Interviewer: The target is a transcription elongation factor from Polyangium, or possibly one domain of it: MPEKKTIERARQDQREGKAPSTQAGEFVREEIEHVKEGKHGVKNPKQAIAIALSKARRAGVSVPPPAPGKAKERTRRQAKRDLEKGKKEGPLRKKAA

The starting design is an 85-residue minibinder: GISERQARLYVREIKEGIDMLREYGIPYSKEMIVELVAAFNSKGLSKKEIKEMKRKLRVAYNVIVRVGPDKPVEEYAEEVMRELA

Predicted complex (target, then binder):
Amino acid sequence: MPEKKTIERARQDQREGKAPSTQAGEFVREEIEHVKEGKHGVKNPKQAIAIALSKARRAGVSVPPPAPGKAKERTRRQAKRDLEKGKKEGPLRKKAA
Amino acid sequence: GISERQARLYVREIKEGIDMLREYGIPYSKEMIVELVAAFNSKGLSKKEIKEMKRKLRVAYNVIVRVGPDKPVEEYAEEVMRELA
């Protein structure tokens, strides 16, 4: 679960009309702090960013999956699953009128 | 100072961090890149050593921005060594 302060910062970004990539940046900052604290077995910056994007998608941030050919199909499928979960139950999801 | 080996490492990792964030359109700052690279290079270092590493990382970042893209790692590293001499 992302920390409350990360969700609150991303929600403020949403209220200000900022792009999903800006909202996802809040999750990247959180993941950097988790690496510094030794909380994950993350091996490199690329993996840390990928984890942060997965968390953002599951929280309801509309970060698109990697383009075809830019990532393995399994990675693209996981990104799509994260997005669907975020649409259903993410704290940052857009609710229907 | 900084050794050539360490200067090349910092330059390489900073460029990799920038490229990854740009690929996803994530806005970044010098400090975000510095913190990202430092997080993966802090094992076994004291608080003082980490602070000194971050100072050198900021110099390396500034060199990359000033010199511009598409240069060999060696060119950036030489300039970093000169600035930290």
């Amino acid at each position: 679960m992302p920390e409350k302060k990360t969700i609150e910062r991303a929600r403020q970004d949403q209220r200000e009309g900022k792009a999903p990539s800006t909202q996802a940046g809040e999750f990247v900052r959180e993941e950097i702090e988790h690496v510094k604290e030794g909380k994950h077995g993350v091996k490199n910056p690329k993996q840390a960013i990928a984890i942060a994007l997965s968390k953002a998608r599951r929280a309801g941030v509309s970060v698109p999956p990697p383009a075809p050919g830019k990532a393995k199909e399994r990675t693209r499928r996981q990104a799509k699953r994260d997005l669907e979960k975020g649409k259903k139950e993410g704290p940052l999801r857009k609710k229907a009128a | 100072g900084i050794s050539e080996r360490q200067a090349r490492l910092y330059v390489r990792e900073i460029k990799e961090g920038i490229d990854m964030l740009r690929e996803y359109g994530i806005p970044y700052s010098k400090e975000m890149i510095v913190e990202l690279v430092a997080a993966f290079n802090s094992k076994g270092l004291s608080k003082k050593e980490i602070k000194e590493m971050k100072r050198k990382l900021r110099v390396a970042y500034n060199v990359i921005v000033r010199v511009g893209p598409d240069k060999p790692v060696e060119e950036y590293a030489e300039e970093v060594m000169r600035e930290l001499a």

Where do they meet?

Designer: The binder's first helix lies against target K46, I49 and L53, and the following loop meets target S21 and T22. Its second helix covers target I32, V35, K36 and the stretch from V42 to P45. All structures and outcomes here are computed, and none is backed by experiment.

Interviewer: The first round is M20E, in the binder's first helix, where methionine touches target K46 and I49. Is the variant a stronger binder than the start?

Designer: Yes, it is predicted to be stronger, and it becomes the running best. Glutamate keeps both neighbours. Its negative charge probably suits the lysine, although no salt bridge appears.

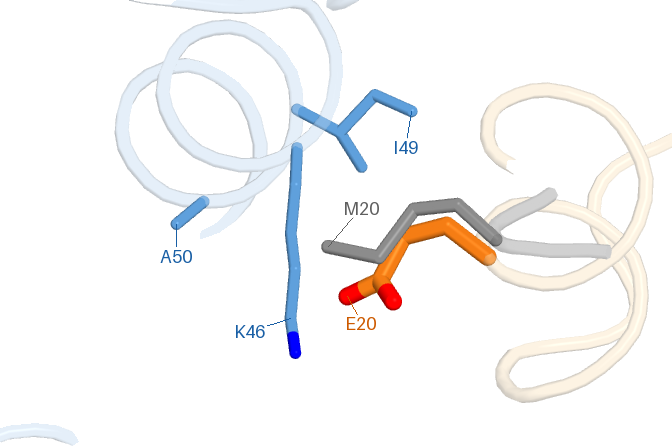
M20E beside target K46, I49 and A50, with the old side chain gray, the new one orange and target residues blue. These views use one predicted model apiece and draw its polar contacts as dashes; some don't hold up in repeat predictions, and the text doesn't count them.

Interviewer: V67M changes a valine in the binder's third helix that has no steady target contact. Is it an upgrade or a downgrade?

Designer: Neither; the prediction is a sideways move, so valine stays. Methionine makes no lasting contact either, which likely explains the indifference.

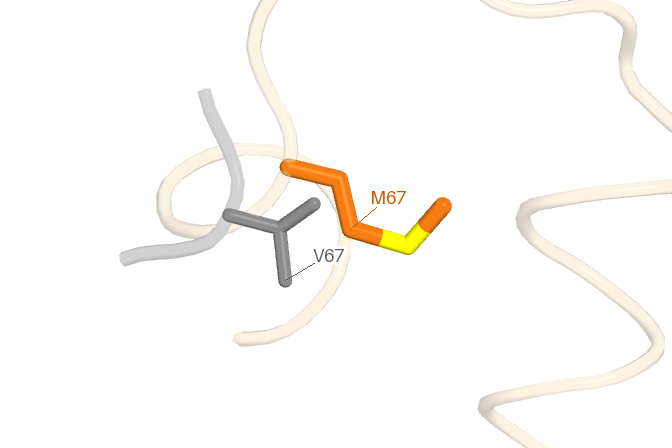
V67M, with no target residue near enough to be drawn.

Interviewer: Binder A39, in the second helix, rests against target V35. Does A39W gain or lose affinity?

Designer: It loses a great deal of predicted affinity, and alanine stays. Tryptophan touches target V35 and K36, while contacts shift elsewhere: binder M32 leaves target V28, and binder F40 leaves target A48. The large ring may wedge the helix out of its preferred position.

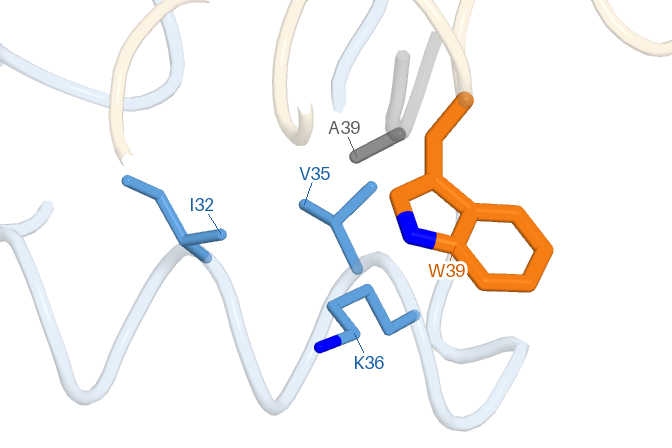
A39W with target I32, V35 and K36.

Interviewer: In the binder's loop, P27 lies against target T22. Is P27N stronger than the running best?

Designer: No, it is modelled as weaker, so proline remains. Asparagine hydrogen-bonds to target T22, and its backbone bonds to that of target S21, but binder G25 loses its own bond to S21. Proline's rigidity may hold the loop in a shape worth more than the new bonds.

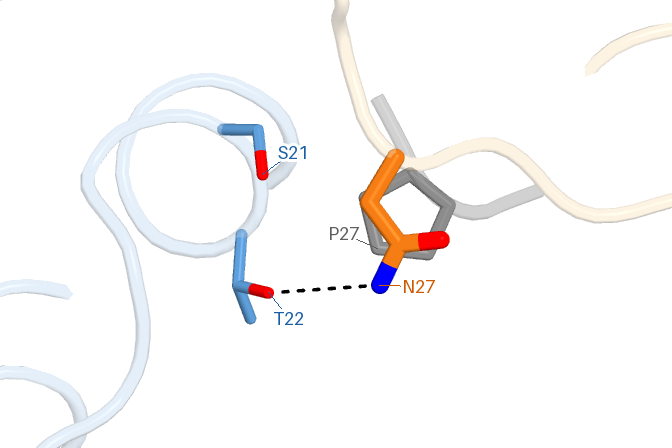
P27N with target S21 and T22.

Interviewer: Binder G17, in the first helix, only grazes target I49. Is G17S an upgrade or a downgrade?

Designer: A predicted upgrade, and it joins M20E in the running best. Serine brushes target P45 and I49, which is too little to explain the result. It may fill a small gap, or steady the helix better than flexible glycine does.

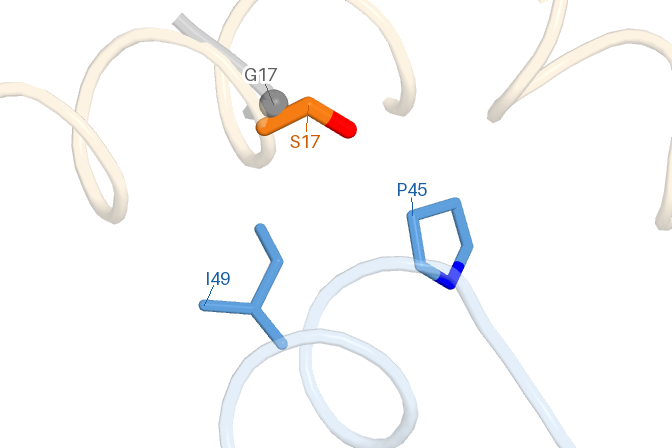
G17S with target P45 and I49.

Interviewer: S17L replaces that serine, with its light touch on target P45 and I49. Does it gain or lose affinity?

Designer: Computed affinity falls sharply, so serine is kept. Leucine presses firmly on both residues, but binder L21 and M32 come away from target V28. There seems to be room for only a small side chain, with a larger one propping the surfaces apart.

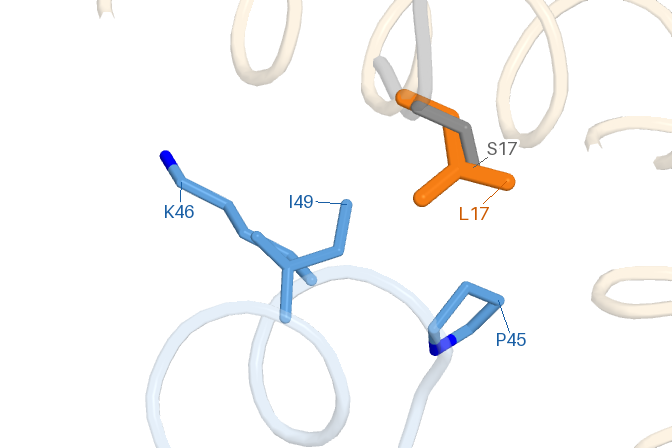
S17L with target P45, K46 and I49.

Interviewer: Binder F40, in the second helix, contacts target V35, V42, K43, N44, P45 and A48. Is F40L a stronger binder than the running best?

Designer: Yes, stronger in the prediction, and the replacement is carried forward. Leucine keeps target V35, V42, N44 and P45. Binder L36 leaves P45, but binder E16 now meets target P45 and K46 and hydrogen-bonds to the K46 backbone. Removing the rigid ring may let the first helix settle against the target.

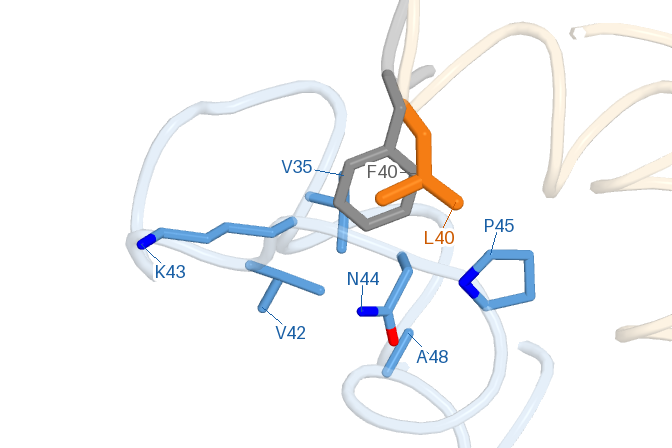
F40L with target V35, V42, K43, N44, P45 and A48.

Interviewer: I26, in the binder's loop, sits against target S21 and A24. For binding, is I26M an upgrade or a downgrade?

Designer: A large predicted downgrade, so isoleucine stays. Methionine keeps those neighbours and extends to target V28 and L53. However, binder L21 and M32 lose V28, and binder Y24 loses target V63. The longer chain appears to win its contacts by displacing others.

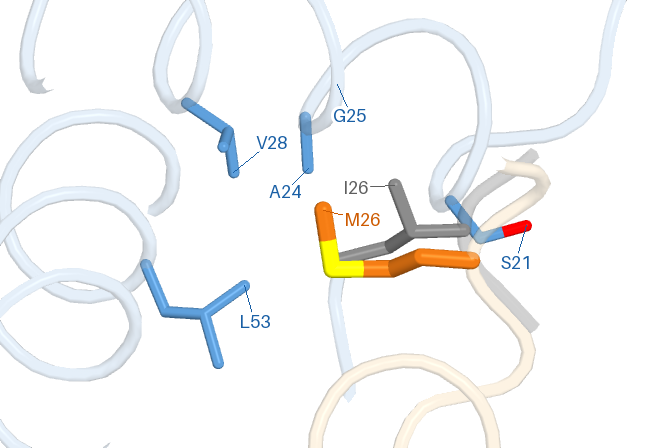
I26M with target S21, A24, G25, V28 and L53.

Interviewer: Binder E13, in the first helix, touches target P45. Explain whether E13L gains or loses affinity.

Designer: Neither; predicted affinity is conserved, and glutamate stays. Leucine still meets target P45, and binder S17 closes in on it, while binder E16 loses its hold on target K46. These changes may offset one another.

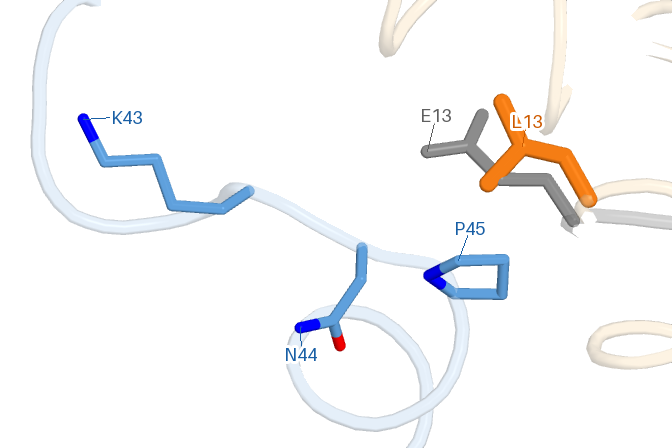
E13L with target K43, N44 and P45.

Interviewer: Binder L40 contacts target V35, V42, N44 and P45. Is L40W stronger than the running best?

Designer: No, it is expected to be far weaker, and leucine remains. Tryptophan adds target K43 and A48, much like the earlier phenylalanine. Meanwhile binder E13 and E16 leave target P45, and the hydrogen bond to target K46 disappears. This again suggests that a bulky ring here holds the first helix away.

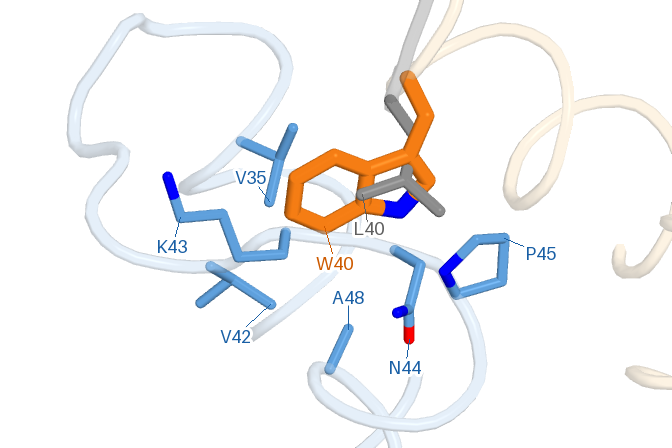
L40W with target V35, V42, K43, N44, P45 and A48.

Interviewer: E20W replaces the binder's glutamate beside target K46 and I49. An upgrade or a downgrade?

Designer: A downgrade in predicted binding, so glutamate is kept. Tryptophan touches K46 but not I49, and binder Y24 loses target V63. Both uncharged residues tried here trail glutamate, which fits a preference for negative charge near the lysine, though shape could also matter.

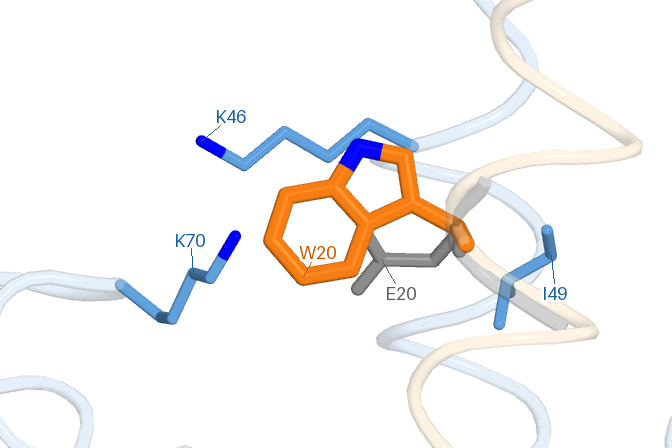
E20W with target K46, I49 and K70.

Interviewer: This round is L40R, again replacing the leucine against target V35, V42, N44 and P45. Is it a stronger binder?

Designer: No, it is computed to be about equivalent, and leucine stays. Arginine trades target V35 for K43, and binder L36 regains target P45. Binder E16 loses its hydrogen bond without an evident penalty, so that bond alone cannot explain the preferences at position 40. Perhaps arginine can bend to fit where an aromatic ring cannot.

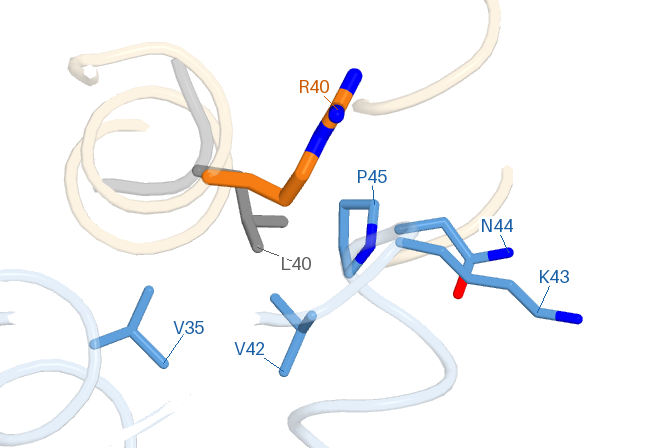
L40R with target V35, V42, K43, N44 and P45.

Interviewer: I26H changes the loop isoleucine that meets target S21 and A24. Does it gain or lose affinity?

Designer: It loses heavily in the prediction, so isoleucine remains. Histidine moves to target G25 and hydrogen-bonds to its backbone. Among other shifts, binder L21 loses target V28 and binder E16 loses target P45. Together with methionine, this suggests that the site favors isoleucine's compact, branched, nonpolar shape.

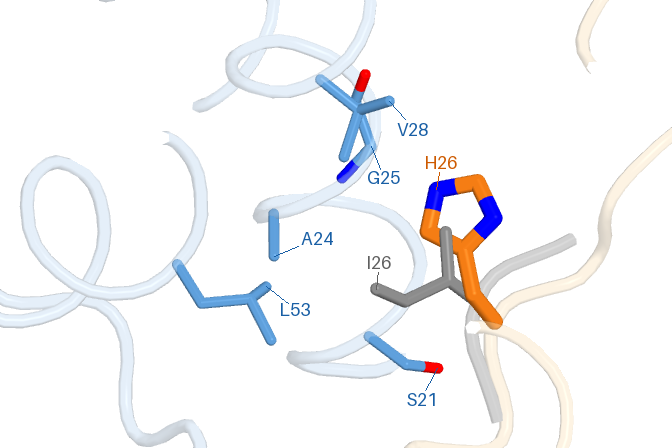
I26H with target S21, A24, G25, V28 and L53.

Interviewer: Binder E35, in the second helix, forms a salt bridge with target K36. Is E35M stronger than the running best?

Designer: No, predicted binding is about the same, and glutamate stays. Methionine lies along K36, and binder K54 no longer sits near that like charge. Nonpolar contact and reduced repulsion may make up for the missing bridge.

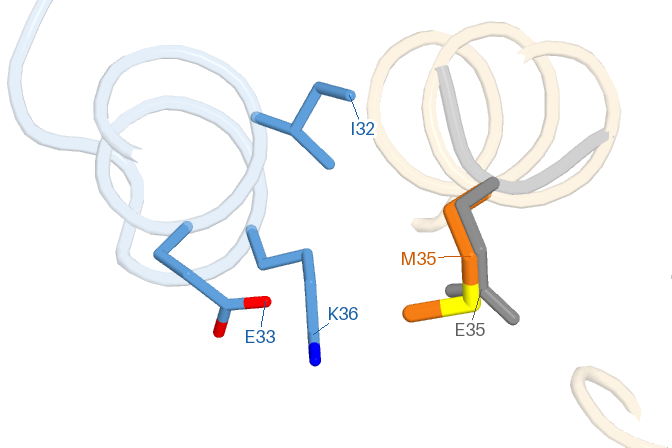
E35M with target I32, E33 and K36.

Interviewer: G25, in the binder's loop, hydrogen-bonds through its backbone to target S21. Is G25S an upgrade or a downgrade?

Designer: Neither; it is modelled as a sideways move, so glycine is kept. Serine makes the same bond, presumably because that bond needs no particular side chain.

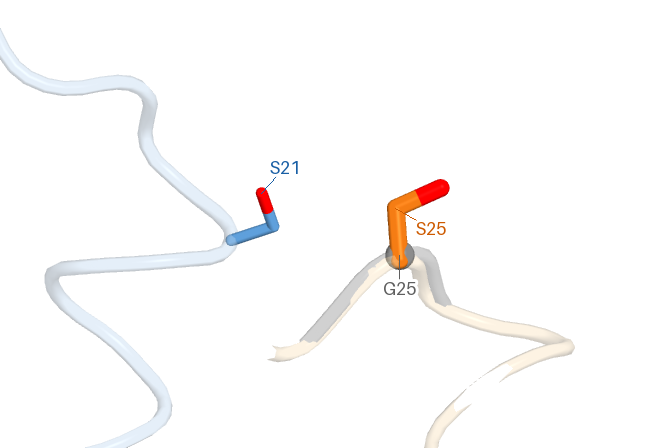
G25S with target S21.

Interviewer: E13G removes the binder side chain that rests on target P45. Does it gain or lose affinity?

Designer: Neither; computed affinity holds, and the running best is unchanged. Glycine only skims P45, while binder S17 settles against it and binder E16 loses some contact with target K46. With leucine and glycine both tolerated, this side chain probably contributes little.

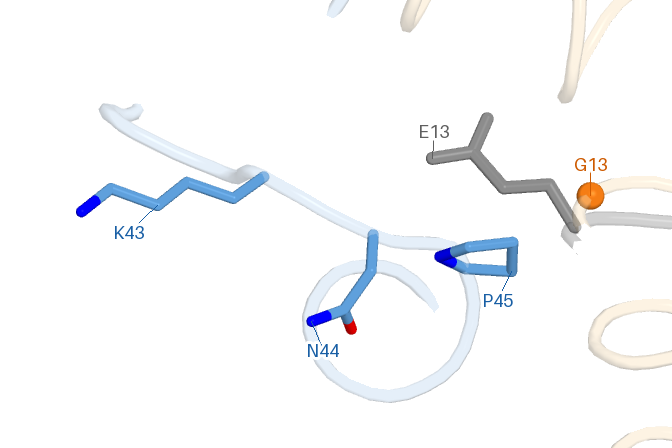
E13G with target K43, N44 and P45.

Interviewer: Which design is best overall?

Designer: The one carrying M20E, G17S and F40L. It ranks far above the start, and its interface is predicted with confidence: GISERQARLYVREIKESIDELREYGIPYSKEMIVELVAALNSKGLSKKEIKEMKRKLRVAYNVIVRVGPDKPVEEYAEEVMRELA

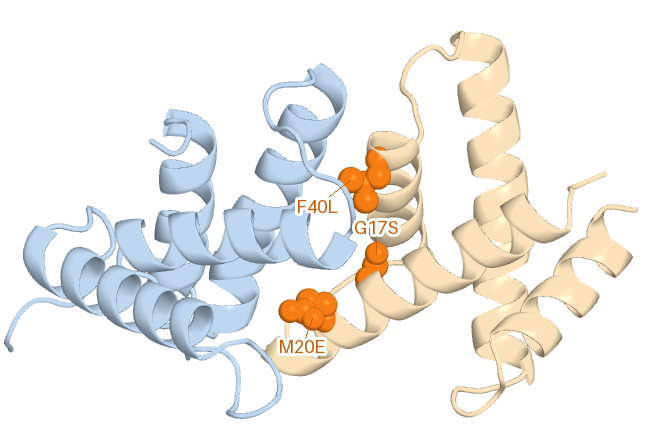
The whole final complex, with the target pale blue, the binder pale orange and the side chains that differ from the start as orange spheres.

Interviewer: What does this target want from a binder?

Designer: The predictions favor a closely fitted, largely nonpolar face. Binder L21, Y24, M32 and L36 cover target V28, I32, I49, L53 and V63, though none of those binder positions is varied here. In the first helix, the preference is for a small serine at 17 and glutamate at 20, near target K46. The loop does best with branched isoleucine at 26 and proline at 27. The second helix favors small alanine at 39 and a nonaromatic chain at 40, either leucine or arginine. Binder positions 13, 25, 35 and 67 tolerate the replacements tried.

The predictions argue against tryptophan at 20, 39 or 40, leucine at 17, methionine or histidine at 26, and asparagine at 27. Several of these add contacts locally while others vanish elsewhere, so a replacement is best judged by how the whole interface fits.